The starting design was a 92-residue minibinder directed at a GntR family transcriptional regulator from Gulosibacter.

Target sequence: MTIAFEGIDESSPAPPYEQLRMQVVAAIADGRLAPGDRLPSVRALASEIGLAANTVARAYRELEVDGHVVTAGRNGTHIAERELTAADEARALELTVAFLRDMQALGIGPESIEHRVAAALRPLA

Starting binder sequence: RRYEITEEEIEAARRAAEEAIARANETRPEDRRWVLEQILTPWWDEDTLIVPFLLVRRDDPNTYRIITGFVFIDDDGDAEVSMDEEDGSAAQ

The binder laid its strands against the target's helices and neighbouring loops. Its Phe70 and Phe72 rested on the target helix spanning Ala53 to Arg58, its Trp43 and Pro52 on target Arg61, and its Asp45 and Ile50 on target Val42. Binder Glu46, Glu80 and Asp75 formed salt bridges with target Arg38, Arg43 and Arg74, respectively.

All structures and binding changes described here were computed, and none was checked by experiment. Each candidate carried several binder mutations and was compared with the current lead, initially the starting design.

## Candidate 1

The first candidate had arginine in place of Tyr3, aspartate in place of Glu46 and leucine in place of Ile66. Tyr3 had grazed target Arg74, and Ile66 had rested on target His115. Glu46 had paired with target Arg38, touched Ser41 and hydrogen-bonded to Gly73 backbone to backbone. The predicted outcome was a decline in binding.

Asp46 kept only the salt bridge, and the other new residues made no lasting contact. Preserving charge with a shorter side chain apparently did not preserve the loop's fit.

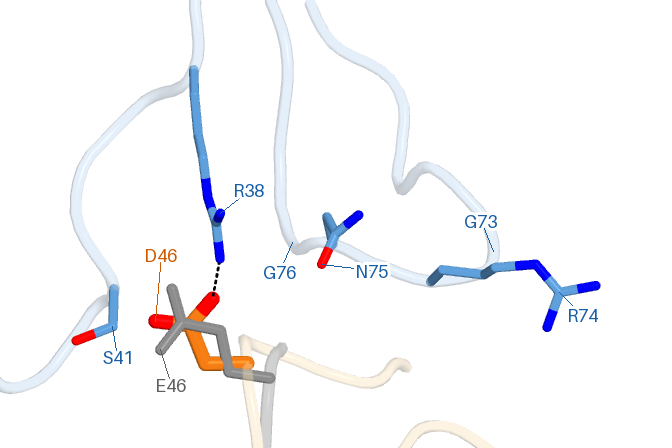
Aspartate in place of Glu46 near target Arg38, Ser41 and Gly73, with the old side chain gray, the new one orange and target residues blue. Only one of the repeated predictions is pictured each time, with dashes for its possible hydrogen bonds; the text goes by what most predictions agree on, which may be fewer bonds.

## Candidate 2

Tyrosine went in place of Glu37, Thr48 and Ile50. Glu37 had no regular partner, Thr48 had brushed target Arg43, and Ile50 had leaned on target Val42. The result: a much worse predicted binder.

No reliable binding arrangement emerged. Two bulky rings on one strand may have crowded the surface facing the target.

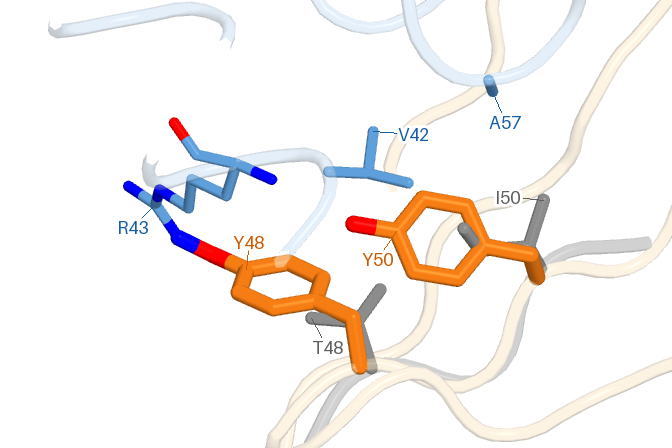
Tyrosines in place of Ile50 and Thr48, with target Val42, Arg43 and Ala57.

## Candidate 3

Arginine stood in place of Leu54, serine in place of Asn62 and glutamate in place of Asp75. Leu54 had skimmed target Ala118, Asn62 had been free of the target, and Asp75 had paired with target Arg74. What these mutations did was leave predicted binding about as it was, and the lead stayed.

The binder shifted, and none of the new residues held a contact. The salt bridge to Arg74 therefore seemed dispensable, as exposed ion pairs often are.

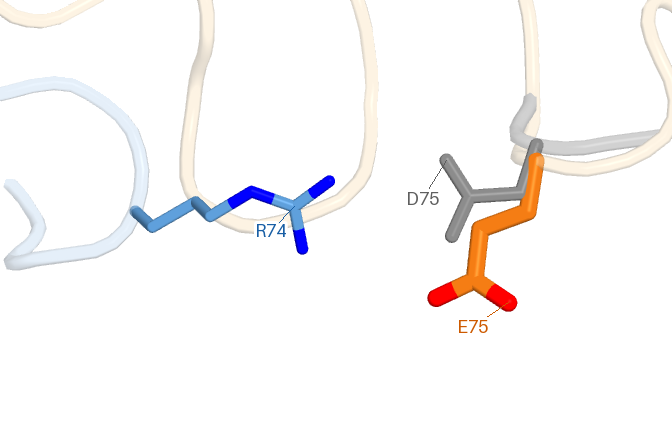
Glutamate in place of Asp75, with target Arg74.

## Candidate 4

Isoleucine went in place of both Asp45 and Tyr64, and tryptophan in place of Phe72. Asp45 had touched target Ser41 and Val42, hydrogen-bonding to the latter's backbone. Tyr64 had grazed target Glu111, while Phe72 had covered target Ala53, Asn54 and Ala57. Predicted recognition was far poorer than in the current lead.

The complex could not be modelled with confidence. An isoleucine side chain cannot hydrogen-bond, and tryptophan may have fitted the helix poorly.

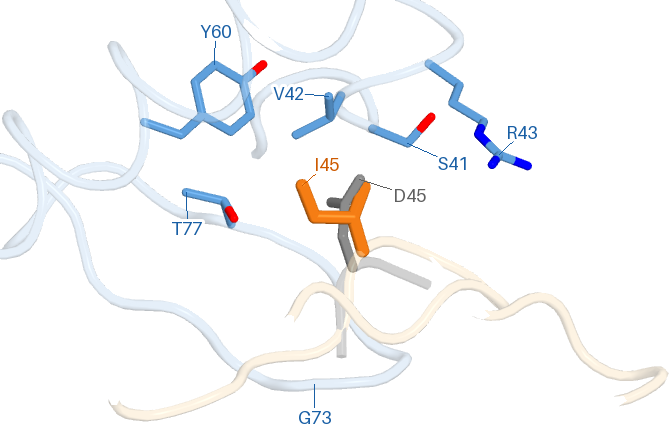
Isoleucine in place of Asp45, overlaid on the earlier pose near target Ser41 and Val42.

## Candidate 5

This candidate had tyrosine in place of Trp43, tryptophan in place of Glu46 and lysine in place of Phe72. The old residues had met, respectively, target Arg61 and Thr71, the Arg38 loop, and the helix around Ala57. The outcome was a steep decline in predicted binding.

The binder's position was uncertain. Losing an acid and gaining a base probably suited this arginine-rich site badly.

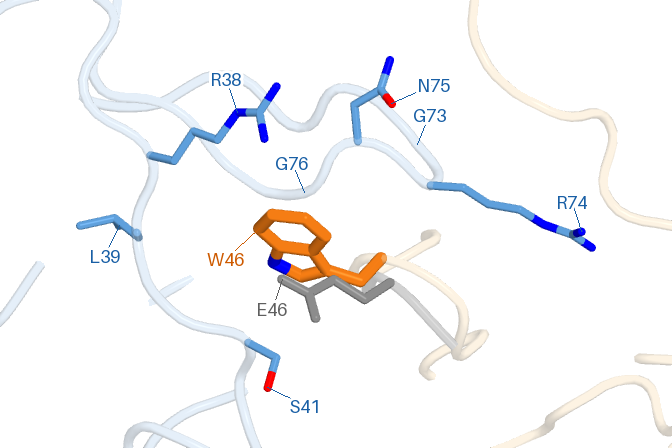
Tryptophan in place of Glu46, with target Arg38, Ser41 and Gly73.

## Candidate 6

Proline went in place of Arg2, alanine in place of Glu26 and glutamate in place of Ser89, all positions without a lasting target contact. The result: a better predicted binder, which became the current lead.

Glu89 lightly touched target Tyr17 and Arg58. As the binder shifted, its Phe72 reached target Val42 and its Ser82 hydrogen-bonded to the backbone of target Asn54. An acid near Arg58 may have helped, though no single mutation could be credited.

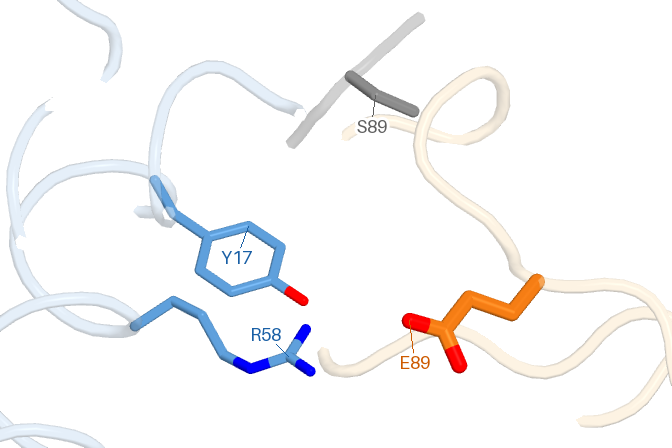
Glutamate in place of Ser89 near target Tyr17 and Arg58, with the old binder overlaid on the new pose.

## Candidate 7

Asparagine stood in place of Phe72, leucine in place of Met83 and isoleucine in place of Asp84. Phe72 had now spanned target Val42, Arg43, Ala53 and Ala57, while the other two had brushed target Asn54. What these mutations did was sharply reduce expected binding.

No dependable pose was found. A small polar amide probably could not cover the largely nonpolar patch beneath the ring.

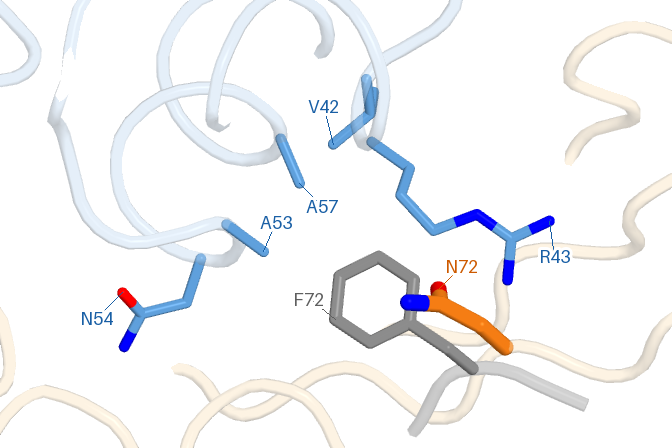
Asparagine in place of Phe72, with target Val42, Arg43, Ala53 and Ala57.

## Candidate 8

Leucine went in place of Phe70, tryptophan in place of Phe72 and alanine in place of Glu80. Phe70 had covered target Asn54, Ala57 and Arg58, Phe72 the adjoining patch, and Glu80 had paired with target Arg43. Modelled recognition fell far below that of the current lead.

The docking was uncertain. Both replacements for phenylalanine were hydrophobic, so shape may have mattered, although the loss of the acid was another possible cause.

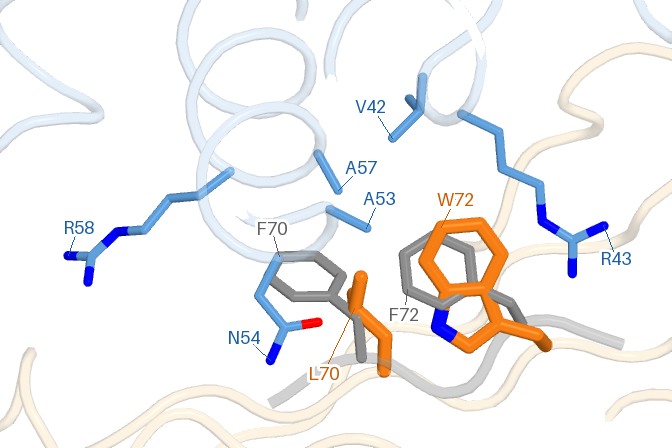
Tryptophan in place of Phe72 and leucine in place of Phe70, with target Ala53, Asn54, Ala57 and Arg58.

## Candidate 9

The mutations were valine in place of Ile50, alanine in place of Phe70 and glutamate in place of Met83. Ile50 had met target Val42, Phe70 the Ala57 helix, and Met83, faintly, target Asn54. The predicted outcome was a large decline.

The model gave no trustworthy arrangement. Shrinking two nonpolar side chains plausibly left gaps in the interface.

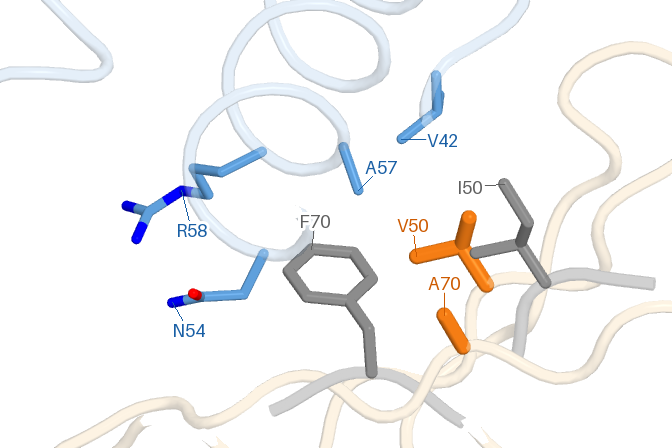
Alanine in place of Phe70 and valine in place of Ile50, overlaid on the earlier pose near target Val42, Ala57 and Arg58.

## Candidate 10

Tryptophan went in place of Tyr3, glutamate in place of Thr48 and arginine in place of Phe72. Tyr3 had by now touched target Gly73 and hydrogen-bonded to Arg74. Thr48 had grazed target Arg43, which Phe72 also contacted. The result: a far weaker predicted binder.

Trp3 only skimmed Gly73. Glu48 paired with Arg43, but binder Arg72, resting on target Ala53, brought a like charge close to it. Binder Glu80 lost its salt bridge, and Ser82 its bond to the target backbone. Repulsion and reduced packing probably outweighed the new ion pair.

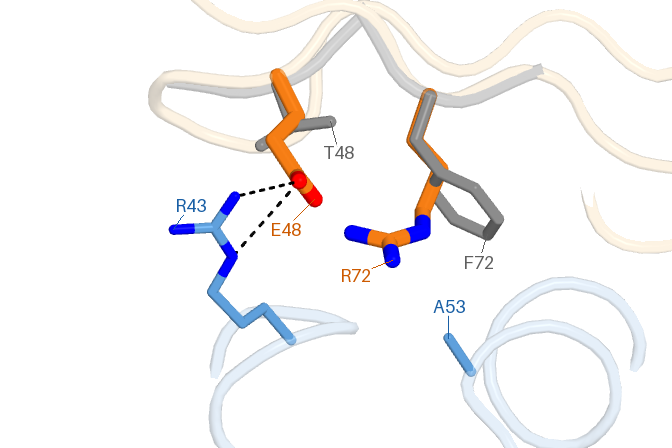
Arginine in place of Phe72 and glutamate in place of Thr48 near target Arg43 and Ala53, with the old binder overlaid on the new pose.

## Candidate 11

Lysine stood in place of Phe70, threonine in place of Glu80 and serine in place of Glu89. Phe70 and Glu89 had both reached target Arg58, and Glu80 had paired with target Arg43. What these mutations did was greatly reduce predicted binding.

In a shifted pose, Lys70 touched target Asn54 and Ala57 but not Arg58, Thr80 barely reached Arg43, and Ser89 had no partner. Lys70 and the backbone of binder Thr68 gained hydrogen bonds to Asn54, while Ser82 lost one and Pro52 left target Arg61. The new bonds apparently could not replace a ring and a salt bridge.

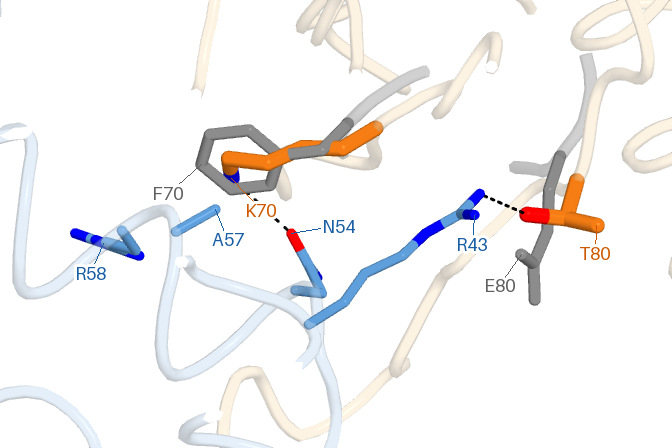
Lysine in place of Phe70 and threonine in place of Glu80, with target Arg43, Asn54, Ala57 and Arg58.

## Candidate 12

Leucine went in place of Pro52, glutamate in place of Asp75 and lysine in place of Asp87. Pro52 had rested on target Arg61, Asp75 had paired with target Arg74, and Asp87 no longer had a partner. Expected recognition was much poorer than in the current lead.

No clear pose emerged. Since Glu75 had been tolerated in candidate 3, suspicion fell on the lost proline or the added positive charge.

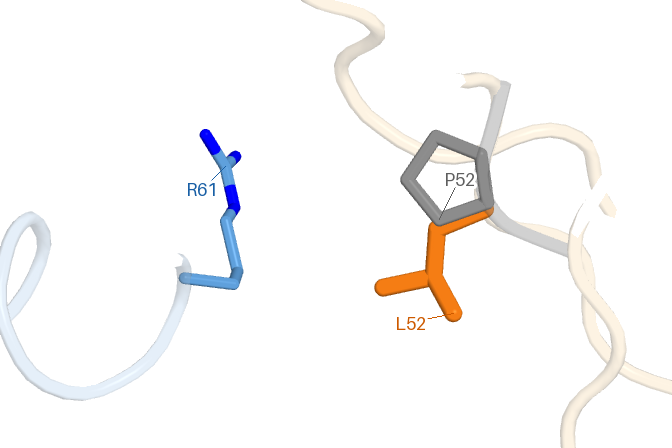
Leucine in place of Pro52, with target Arg61.

## Candidate 13

This candidate had tyrosine in place of Leu40, glutamate in place of Asp75 and leucine in place of Met83. Leu40 and Met83 had lightly touched target Arg61 and Asn54, respectively, and Asp75 had paired with target Arg74. The computed outcome was a large decline in binding.

Tyr40 settled against Arg61 and the Leu83 backbone bonded to Asn54, while Glu75 lost the salt bridge. Binder Phe72 left target Val42, and Ser82 lost its hydrogen bonds to Asn54. The local gains may have come at the expense of the central fit.

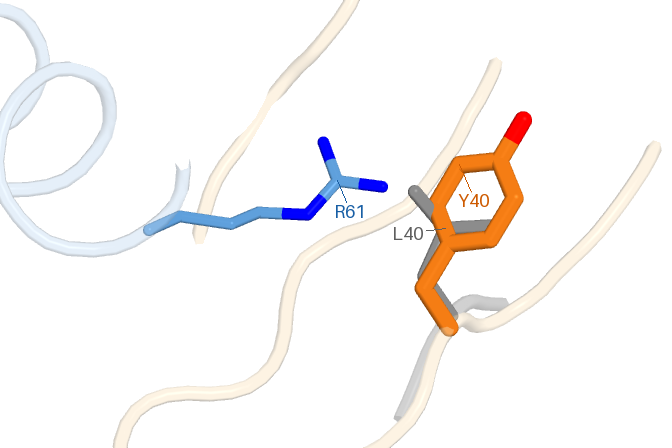
Tyrosine in place of Leu40, with target Arg61.

## Candidate 14

Alanine went in place of Ile21, a helix residue with no target partner, and tryptophan in place of Met83, which had brushed target Asn54. The result: a better predicted binder, carried forward as the current lead.

Ala21 made no contact, and Trp83 still only brushed Asn54. Binder Thr68, Phe72 and Asp87 gained contacts with target Arg58, Asn54 and Tyr17, respectively. Phe72 left target Val42 and Arg43, however, and Ser82 lost its bond to the target backbone. These exchanges did not clearly explain the improvement.

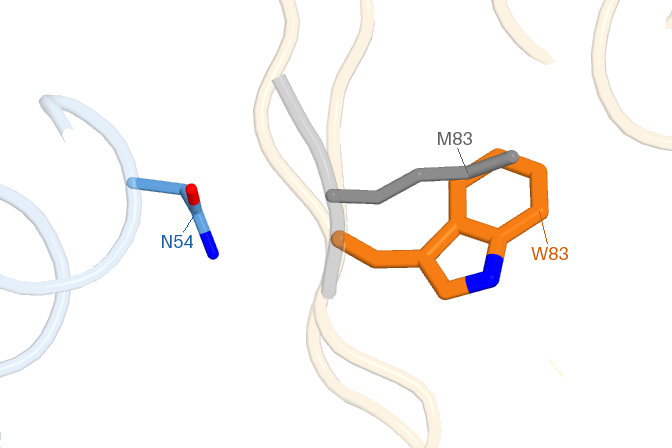
Tryptophan in place of Met83, with target Asn54.

## Candidate 15

Serine stood in place of Glu46, tyrosine in place of Phe72 and asparagine in place of Glu80. The glutamates had paired with target Arg38 and Arg43, and Phe72 had covered target Ala53, Asn54 and Ala57. What these mutations did was sharply lower predicted binding.

Both salt bridges disappeared. Tyr72 kept Ala53 and hydrogen-bonded to Asn54 but no longer covered Ala57, and binder Ser82 lost its packing on Asn54. New polar bonds seemed poor compensation for the lost charge pairing and coverage.

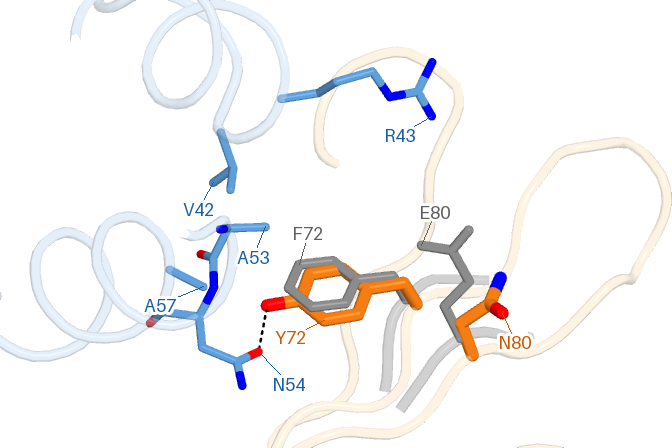
Tyrosine in place of Phe72 and asparagine in place of Glu80, with target Arg43, Ala53, Asn54 and Ala57.

## Candidate 16

Histidine went in place of Trp43, glutamine in place of Glu46 and methionine in place of Ile50. Trp43 had spanned target Ala57, Arg61 and Thr71, Glu46 had met target Arg38 and Ser41, and Ile50 target Val42. Predicted recognition was far poorer than in the current lead.

His43 held no contact. Gln46 fitted against the target's loops but offered Arg38 only a hydrogen bond, and Met50 reached Ala57 as well as Val42. Packing grew around target Val42 and Arg43 but was lost at Arg58, Arg61 and Gly73. The missing indole ring and negative charge were the likeliest costs.

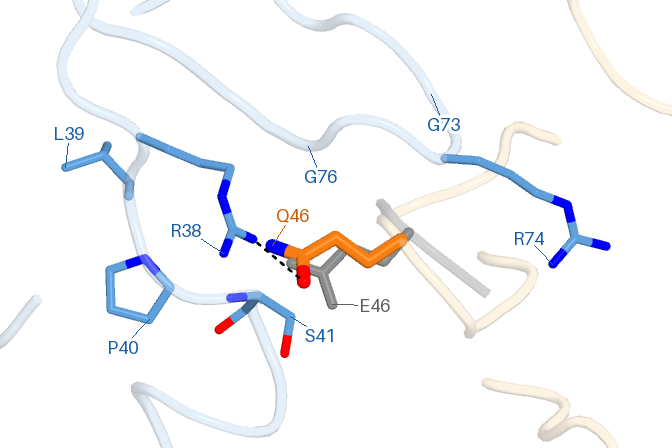
Glutamine in place of Glu46, with target Arg38, Ser41, Gly73 and Gly76.

## Candidate 17

The mutations were valine in place of Ala24, isoleucine in place of Thr68 and proline in place of Ala79. Only Thr68 had held a target contact, with Arg58. The predicted outcome was an improvement, and this candidate became the lead.

Ile68 lay against both target Arg58 and Arg61, and binder Phe72 regained target Arg43. The larger nonpolar side chain probably suited the arginines' hydrocarbon stems. Val24 and Pro79 made no contact but could have contributed by steadying the fold.

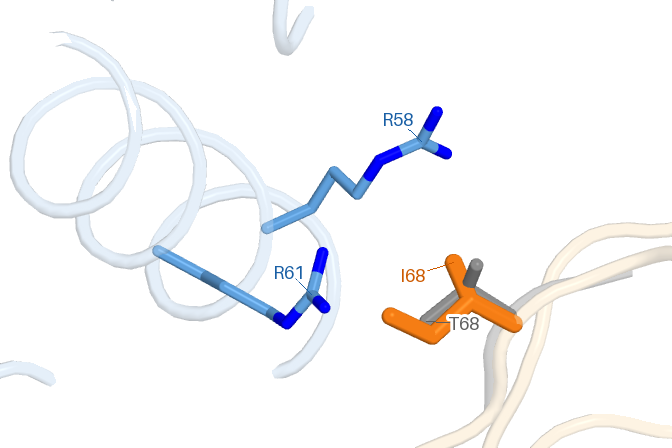
Isoleucine in place of Thr68, with target Arg58 and Arg61.

## The resulting design

Candidate 17 was the best overall, with a confidently modelled interface and far better predicted binding than the start. It retained Pro2, Ala26 and Glu89 from candidate 6 and Ala21 and Trp83 from candidate 14, adding Val24, Ile68 and Pro79.

Final binder sequence: RPYEITEEEIEAARRAAEEAAARVNATRPEDRRWVLEQILTPWWDEDTLIVPFLLVRRDDPNTYRIIIGFVFIDDDGDPEVSWDEEDGEAAQ

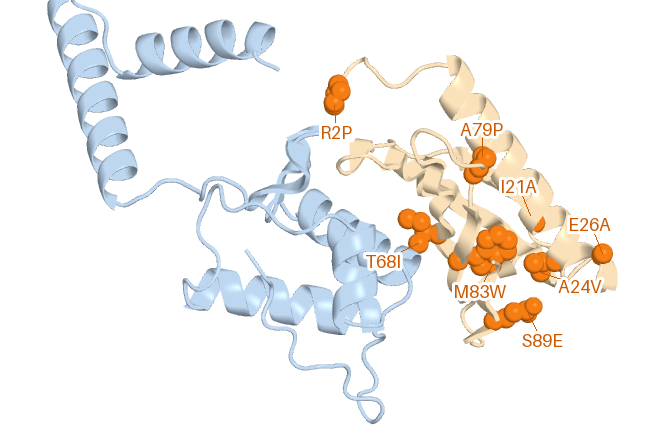
The final complex, with the target pale blue, the binder pale orange and side chains differing from the start as orange spheres.

The predictions favored a nonpolar centre laid over the target helix from Ala53 to Arg61. Phenylalanines at binder positions 70 and 72 covered its middle, while Trp43, Pro52 and Ile68 met target Arg61. Beside target Val42, binder Ile50 supplied packing and Asp45 a hydrogen bond to the backbone. Binder Ser82 hydrogen-bonded to target Asn54.

Around that centre, the predictions favored acids facing the target's arginines, especially binder Glu46 at Arg38 and Glu80 at Arg43. The final model also paired binder Asp74 with target Arg43, and Asp47 and Asp75 with target Arg74, although the Asp75 bridge appeared less important.

Because mutations came in groups, the preferences at individual positions remained inferences. Every candidate that replaced Phe70, Phe72, Trp43, Ile50, Glu46 or Glu80 was predicted to bind less well, even with a similar side chain. The predictions thus favored keeping those residues, avoiding positive charge near the target's arginines, and not trading close nonpolar packing for extra hydrogen bonds.